# Variants of a minibinder against a Bacteroidota diamine N-acetyltransferase

Target sequence: MLIRKGVRKDLQRTLELIKELAVYEREPDAVIINEEILNEEGFGENPLFEFFVAELDNTIVGIALFYYRFSTWKGRTLHLEDLIVDQNYRQKGIGEQLFNAVLKVAKEKNVGRMEWEALEWNTPALNFYKKYGTNIDEEWVLCKMTREGIQEYVNENL

Starting binder, 71 residues: RDHPMTQDEFEAEMHDIIDNSEGLTEQDLKDKYVALSQEFVDQNDPDEEPFLFFADKRFARALRAWRRENQ

The predicted pose of the binder on its target:
């Protein structure tokens, strides 16, 4: 099995994995991106994300997709957005290898932190992350405006 | 269970929580997922099994879909 940096030719299969997972999680309509968007945003003039692929017998069986943020206190930070393993290839250590590949990038880039999302009410998982030295930031909530909400507010008030 | 819970067993049981949710409340589903998470961490070396990092995201997505179908 090979863990390698994802490239343009991997985007079709990457999108398939993202969509397959959304269906299994009962969100078949949640994935609004397409291969053209992935190509432009990942490999255009201003790349917004990077990813690793797990390849077994010339078949991509997993991905880990991440991007950088900027913290005015910590500088460059790394956000791990998605880690997906094909359901037919579980129990081969693929998820761990993909996670470790991203963690190695975080070290190499000397990021101020690496972050991911977790359920605030899943105490066993939060305690588990603390054993890895993870700092649990429980005071902040994520506030979001939808595309439609942004457009409506700006059009009506600005 | 006569062995530590594996990742595949965790994921299968996670999906079973949603699939066997007739008559249950959202809090019941959350409680079951917390219990599953606790069983996994009790049986595995945390330093060797980092898979939990993304299970929460998957359960949250499934729970959101369940909420729409049952509310």
């Amino acid at each position: 099995m090979l863990i390698r940096k994802g490239v343009r030719k991997d985007l079709q299969r990457t999108l398939e994995l993202i969509k397959e997972l959304a269906v299994y999680e009962r969100e078949p309509d949640a994935v609004i991106i397409n291969e053209e968007i992935l190509n432009e945003e990942g490999f255009g003039e201003n790349p917004l994300f990077e990813f690793f692929v797990a390849e077994l017998d010339n078949t991509i069986v997993g991905i880990a997709l991440f991007y950088y943020r900027f913290s005015t206190w910590k500088g460059r930070t790394l956000h791990l957005e998605d880690l997906i393993v094909d359901q037919n290839y579980r129990q081969k250590g693929i998820g761990e290898q993909l996670f470790n590949a991203v963690l190695k990038v975080a070290k190499e880039k000397n990021v101020g932190r690496m972050e991911w999302e977790a359920l605030e009410w899943n105490t066993p998982a939060l305690n588990f992350y603390k054993k890895y030295g993870t700092n649990i930031d429980e005071e902040w909530v994520l506030c979001k405006m939808t595309r439609e909400g942004i457009q409506e507010y700006v059009n009506e008030n600005l | 269970r006569d062995h530590p819970m594996t990742q595949d067993e965790f994921e299968a049981e996670m999906h079973d929580i949603i699939d066997n949710s007739e008559g249950l409340t959202e809090q019941d589903l959350k409680d079951k997922y917390v219990a599953l998470s606790q069983e996994f961490v009790d049986q595995n070396d945390p330093d060797e099994e980092p898979f939990l990092f993304f299970a929460d995201k998957r359960f949250a997505r499934a729970l959101r879909a369940w909420r729409r179908e049952n509310q």

The site on the acetyltransferase has a hydrophobic stretch that includes Leu80, Leu83, Trp116, Phe128 and Tyr129, along with a loop bearing Trp121. Its charged residues include Glu25, Arg26, Glu81, Asp82, Arg90 and Glu96. The binder meets it with three helices, the third making most of the contacts.

All structures and binding outcomes here are computed predictions, and none comes from an experiment. Each mutant is built on, and compared with, the best design so far.

## V34A+L52G

Binder Val34, in helix 2, rests on target Trp121 and Pro124. Binder Leu52, in helix 3, lies against target Phe128 and hydrogen-bonds through its backbone to Tyr129. With both swaps the modelled interaction gets weaker, and the binder can no longer be placed with confidence. Lost hydrophobic bulk or a helix loosened by glycine could be responsible, but the swaps cannot be judged separately.

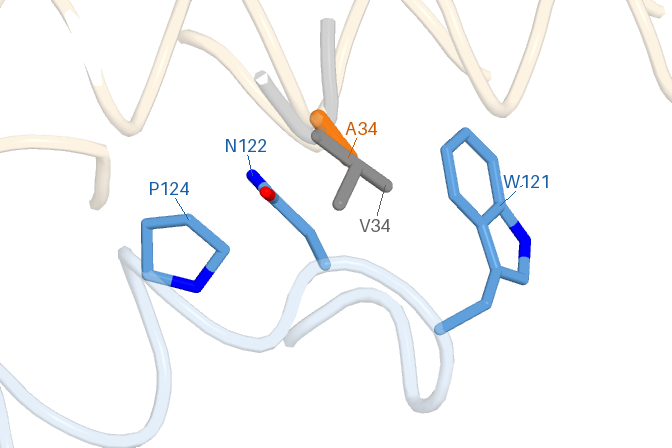
V34A, with the old side chain in gray, the new one in orange, and target Trp121, Asn122 and Pro124 in blue. In every panel, a dashed line is a polar contact in that particular model; only those that persist from model to model count as bonds in the text.

## D8I

Binder Asp8, in helix 1, touches target Arg90 and Gln91. Isoleucine leaves the modelled interaction about the same, so the starting design stays. Ile8 still reaches Arg90, while binder Arg61 loses its salt bridge to target Asp82. An acid at position 8 appears dispensable.

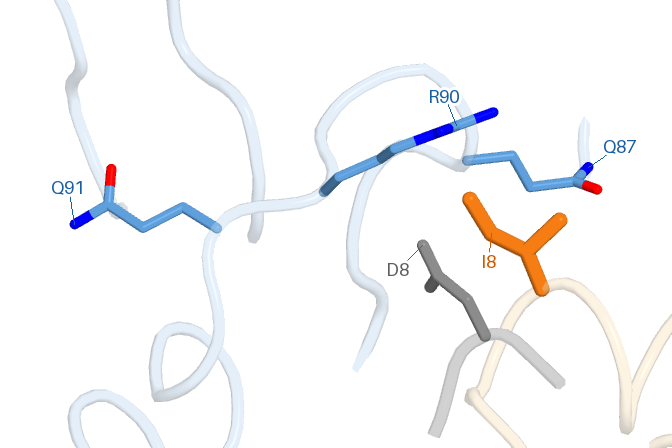
D8I beside target Gln87, Arg90 and Gln91.

## E49T

Binder Glu49, in helix 3, only grazes target Phe128 and Tyr132. The modelled interaction gets stronger with threonine, and the swap is carried forward. Thr49 makes no lasting target contact, so the benefit may come from removing a negative charge beside an aromatic surface.

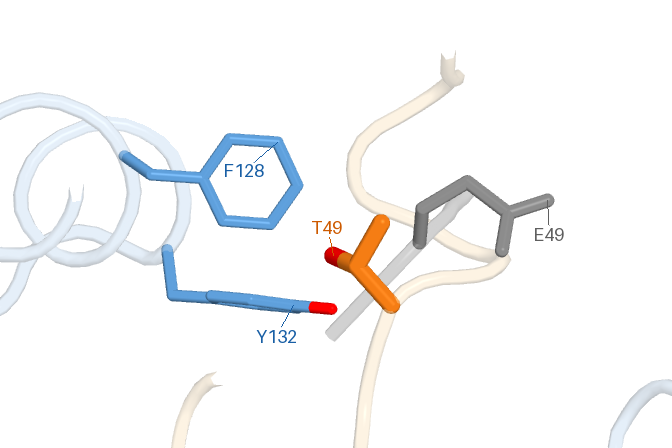
E49T near target Phe128 and Tyr132.

## K57H

In helix 3, binder Lys57 forms salt bridges with target Glu81 and Glu117 and a hydrogen bond to the Glu81 backbone. Histidine weakens the modelled interaction and is not kept. His57 finds no regular partner, probably because it is too short, and too seldom charged, to engage these acids.

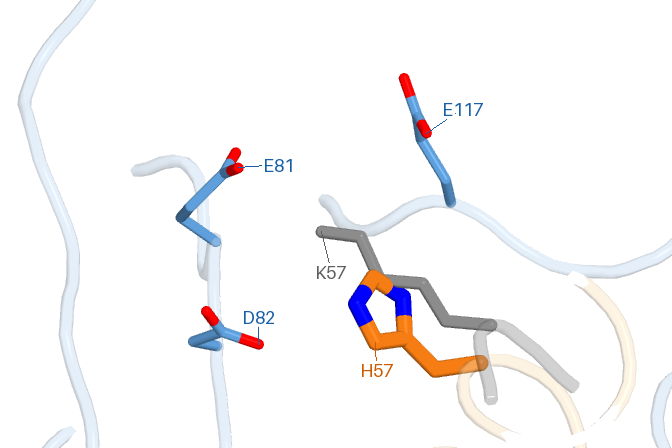
K57H with target Glu81, Asp82 and Glu117.

## T49M

Binder Thr49, which has no consistent contact with the target, becomes methionine. The modelled interaction strengthens, making this the best design so far. Met49 reaches target Phe99, Trp116, Phe128 and Tyr129, and its long, flexible, nonpolar side chain plausibly fills space among these rings. Elsewhere, binder Gln7 gains hydrogen bonds to target Gln91, while binder Phe53 and Phe54 give up some packing.

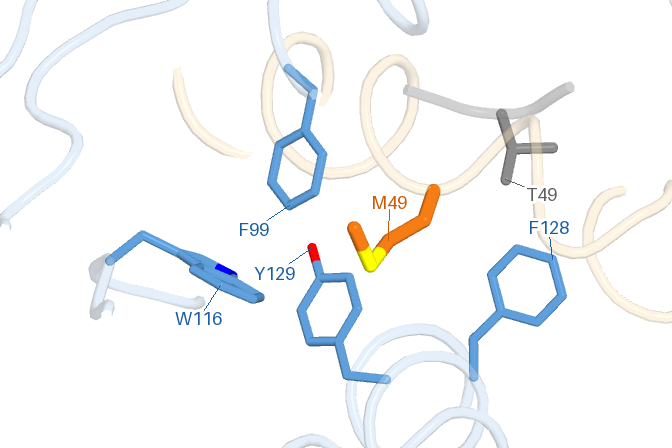
T49M among target Phe99, Trp116, Phe128 and Tyr129.

## K57A

Binder Lys57, here hydrogen-bonded to the backbone of target Glu81, is swapped for alanine. The result is a weaker modelled interaction, and lysine stays. Like histidine, alanine holds no stable contact, which supports the idea that this acidic strand needs a long, positive side chain.

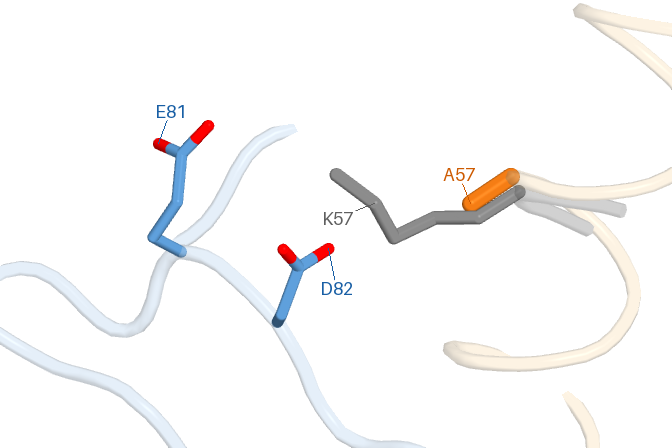
K57A opposite target Glu81 and Asp82.

## D45W+R58N

Binder Asp45, in the loop before helix 3, brushes target Phe128. Binder Arg58, within that helix, lies along target Leu21, Tyr24 and Glu25, forming a salt bridge with Glu25 despite the nearby positive charge of target Arg90. The modelled interaction gets much weaker, and both swaps are dropped.

Trp45 settles against target Phe128 and Lys131, while Asn58 still touches Leu21 and Glu25 but loses Tyr24 and the salt bridge. The missing charge is a plausible cause, though the bulky tryptophan in the loop could also contribute.

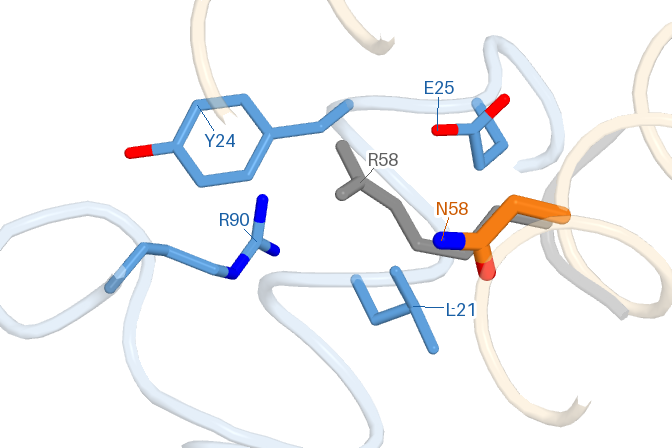
R58N with target Leu21, Tyr24, Glu25 and Arg90.

## D8W+K57N

Binder Asp8 touches target Arg90, and binder Lys57 donates a hydrogen bond to the backbone of target Glu81. This pair of swaps gives a weaker modelled interaction and is set aside. Trp8 keeps the Arg90 contact, but Asn57 loses the hydrogen bond and only skims target Glu117. The earlier single swaps make position 57 the likelier cause, without clearing the tryptophan.

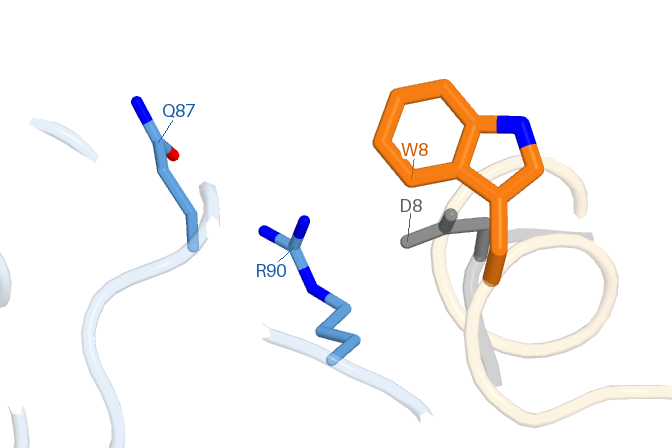
D8W next to target Gln87 and Arg90.

## D47L

Binder Asp47, near the start of helix 3, sits against target Glu96, another acid. With leucine the modelled interaction gets weaker, so the swap is not retained. Leu47 makes only glancing contact with target Glu96 and Tyr132. Removing the like charge is evidently not enough; a small polar residue may better suit this first turn of the helix.

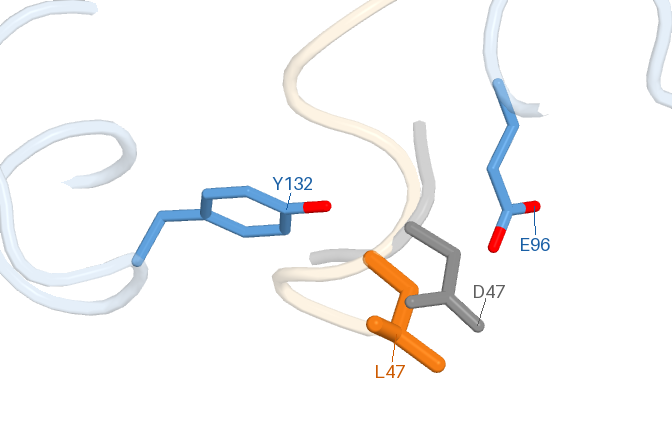
D47L near target Glu96 and Tyr132.

## Y33L+E48H

Binder Tyr33, in helix 2, leans on target Trp121 and Asn122, while binder Glu48, in helix 3, scarcely reaches target Phe128. Together the swaps weaken the modelled interaction, and neither is kept. His48 now rests on Phe128, but Leu33 holds only Trp121, and binder Gln7 loses its hydrogen bonds to target Gln91. A broad aromatic ring may cover the target loop better than leucine, although this mutant does not isolate that effect.

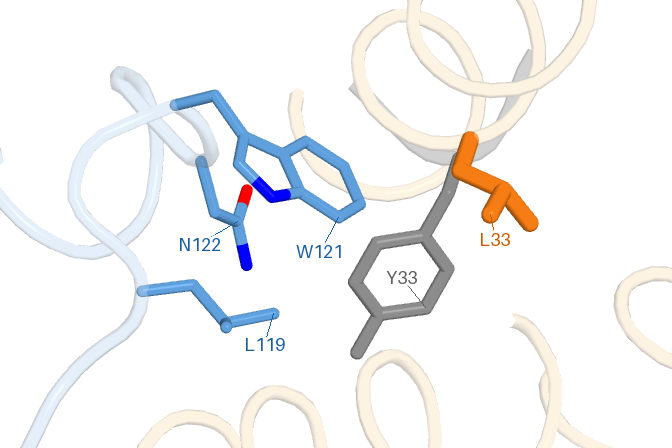
Y33L beside target Leu119, Trp121 and Asn122.

## D47S+F53I

Binder Asp47 adjoins target Glu96. Binder Phe53, in helix 3, contacts target Leu80, Asp82, Leu83 and Trp116, with a backbone hydrogen bond to Tyr129. The modelled interaction gets stronger, and both swaps join the best design so far.

Ser47 lightly touches Glu96 without the charge repulsion. Ile53 fits against Trp116 and Tyr129 and keeps the backbone bond. Binder Phe54 regains target Leu80 and Asp82, and binder Lys57 recovers its salt bridge to target Glu81. The smaller isoleucine may let its neighbors seat better while serine removes a charge yet stays polar, but the share of each is unknown.

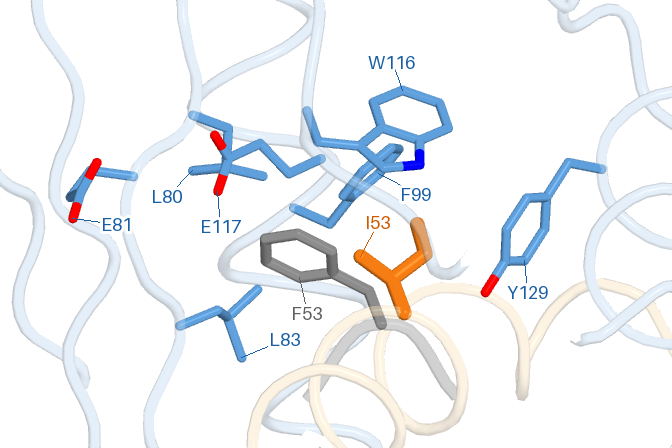
F53I amid target Leu80, Leu83, Phe99, Trp116 and Tyr129.

## F59Y

Binder Phe59, in helix 3, lies against target Trp121. The modelled interaction is essentially unchanged by tyrosine, and phenylalanine remains. Tyr59 makes the same contact, suggesting that the ring does the work and the hydroxyl adds little.

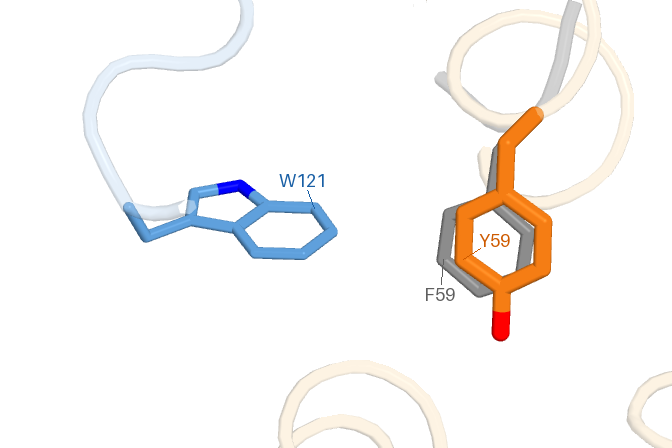
F59Y alongside target Trp121.

## R58K

Binder Arg58 touches target Leu21 and Glu25 in the best design so far. Swapping in lysine makes no clear difference to the modelled interaction, so arginine stays. Lys58 keeps both contacts and lies near the like charge of target Arg90. Either long, positive side chain seems to serve.

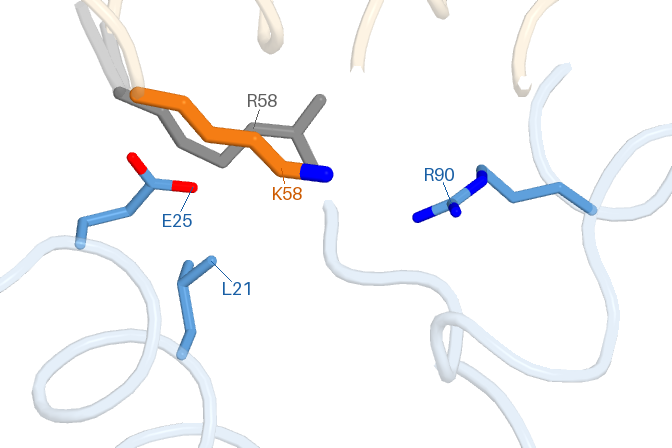
R58K with target Leu21, Glu25 and Arg90.

## L52N

Binder Leu52 nestles against target Ala125 and Phe128. Asparagine makes the modelled interaction much weaker and is discarded. Asn52 loses both contacts and only grazes target Tyr129. The two side chains are fairly close in size, so the likely problem is a polar amide facing a nonpolar surface. The earlier mutant containing L52G is also consistent with a need for hydrophobic bulk here.

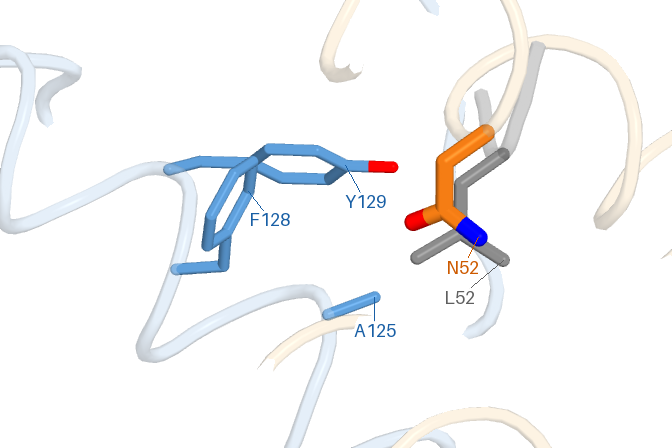
L52N near target Ala125, Phe128 and Tyr129.

## F59D

Binder Phe59, whose ring meets target Trp121, becomes aspartate. The modelled interaction weakens sharply, and the swap is left out. Asp59 loses Trp121 and just brushes target Tyr24, while binder Phe54 slips off target Leu80 and Asp82. Since tyrosine is tolerated, the cost probably comes from trading an aromatic surface for a short, charged group.

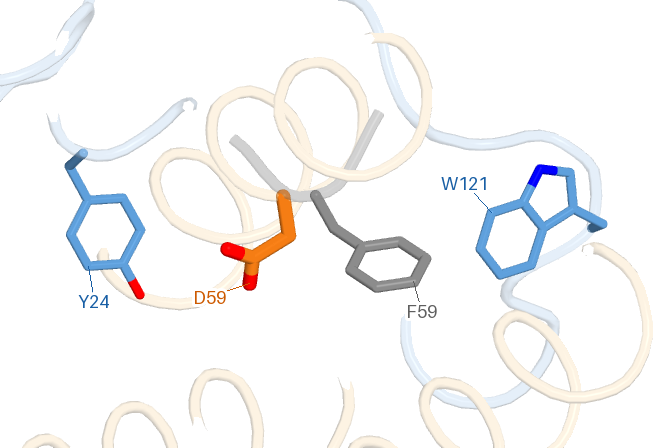
F59D with target Tyr24 and Trp121.

## D8E+N44A

Binder Asp8 now forms a salt bridge with target Arg90, and binder Asn44, in the loop before helix 3, has marginal contact with target Phe128. This mutant has a stronger modelled interaction, and both swaps are carried forward.

Glu8 has no persistent target contact, whereas Ala44 sits against Phe128. That ring also gains contact with binder Met49 and loses it with binder Leu52, and binder His15 picks up target Arg26. Better nonpolar packing around Phe128 is one possible explanation, but neither swap is tested alone.

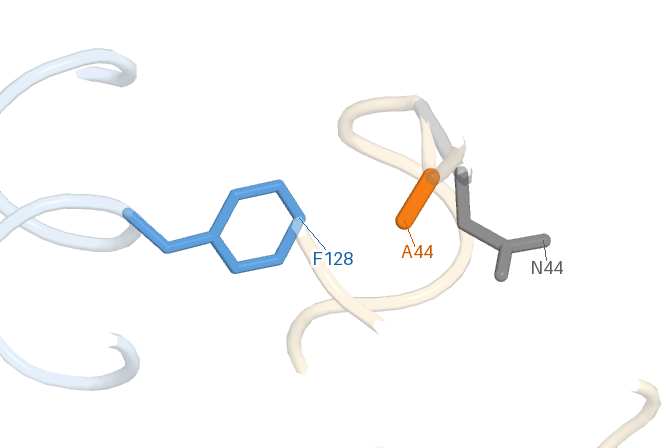
N44A beside target Phe128.

## S47N+F54V

Binder Ser47 touches target Glu96, and binder Phe54, in helix 3, covers target Leu80, Asp82 and Leu83. The modelled interaction gets weaker, so the pair is not adopted. Asn47 still meets Glu96, but Val54 reaches only Leu83, and binder Lys57 loses its salt bridge to target Glu81. Valine is probably too small to span this strand, though a cost from asparagine cannot be excluded.

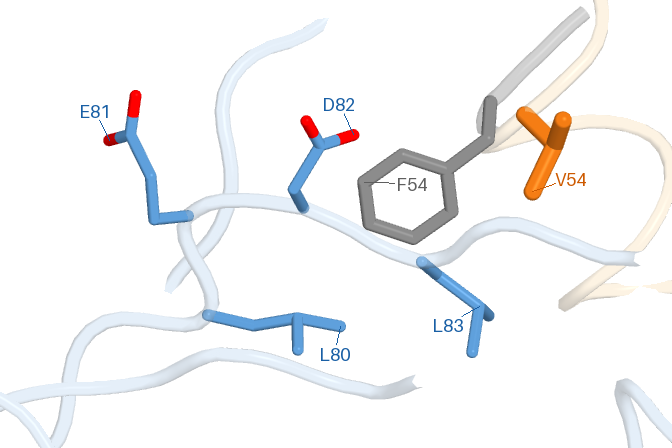
F54V facing target Leu80, Glu81, Asp82 and Leu83.

## D8E+N44A+D47S+E49M+F53I

The best design overall combines these five swaps. Its modelled interaction is much stronger than that of the starting binder, and its interface is predicted with confidence.

Its sequence: RDHPMTQEEFEAEMHDIIDNSEGLTEQDLKDKYVALSQEFVDQADPSEMPFLIFADKRFARALRAWRRENQ

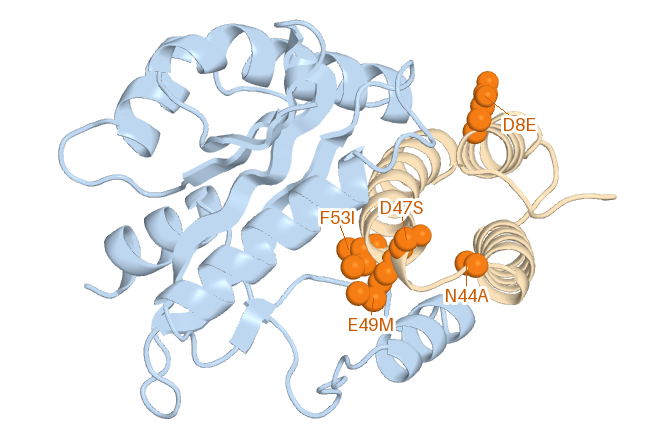
The whole final complex, with the target in pale blue, the binder in pale orange and the side chains that differ from the start as orange spheres.

## What this target wants from a binder

The predictions favor a hydrophobic face on binder helix 3. Met49 reaches target Phe99, Phe128 and Tyr129, Leu52 meets target Ala125, and Phe54 spans target Leu80 to Leu83. Binder position 59 suits an aromatic ring against target Trp121. Binder Ile53 is favored together with a small, polar Ser47, and Ala44 together with Glu8, though each has support only as part of its pair.

Next to this face, the predictions favor long, positive binder side chains: lysine at 57 for target Glu81, and arginine or lysine at 58 near target Glu25. On helix 2, binder Tyr33 and Val34 cover the target's Trp121 loop and seem worth retaining, although the evidence comes from double mutants.

The swaps to avoid, by these predictions, are a polar residue at binder position 52, an acid at 59, a shorter, neutral residue at 57, and leucine at 47. Shrinking binder Phe54 or removing the charge at 58 also looks risky, with less certainty because each comes with a second swap.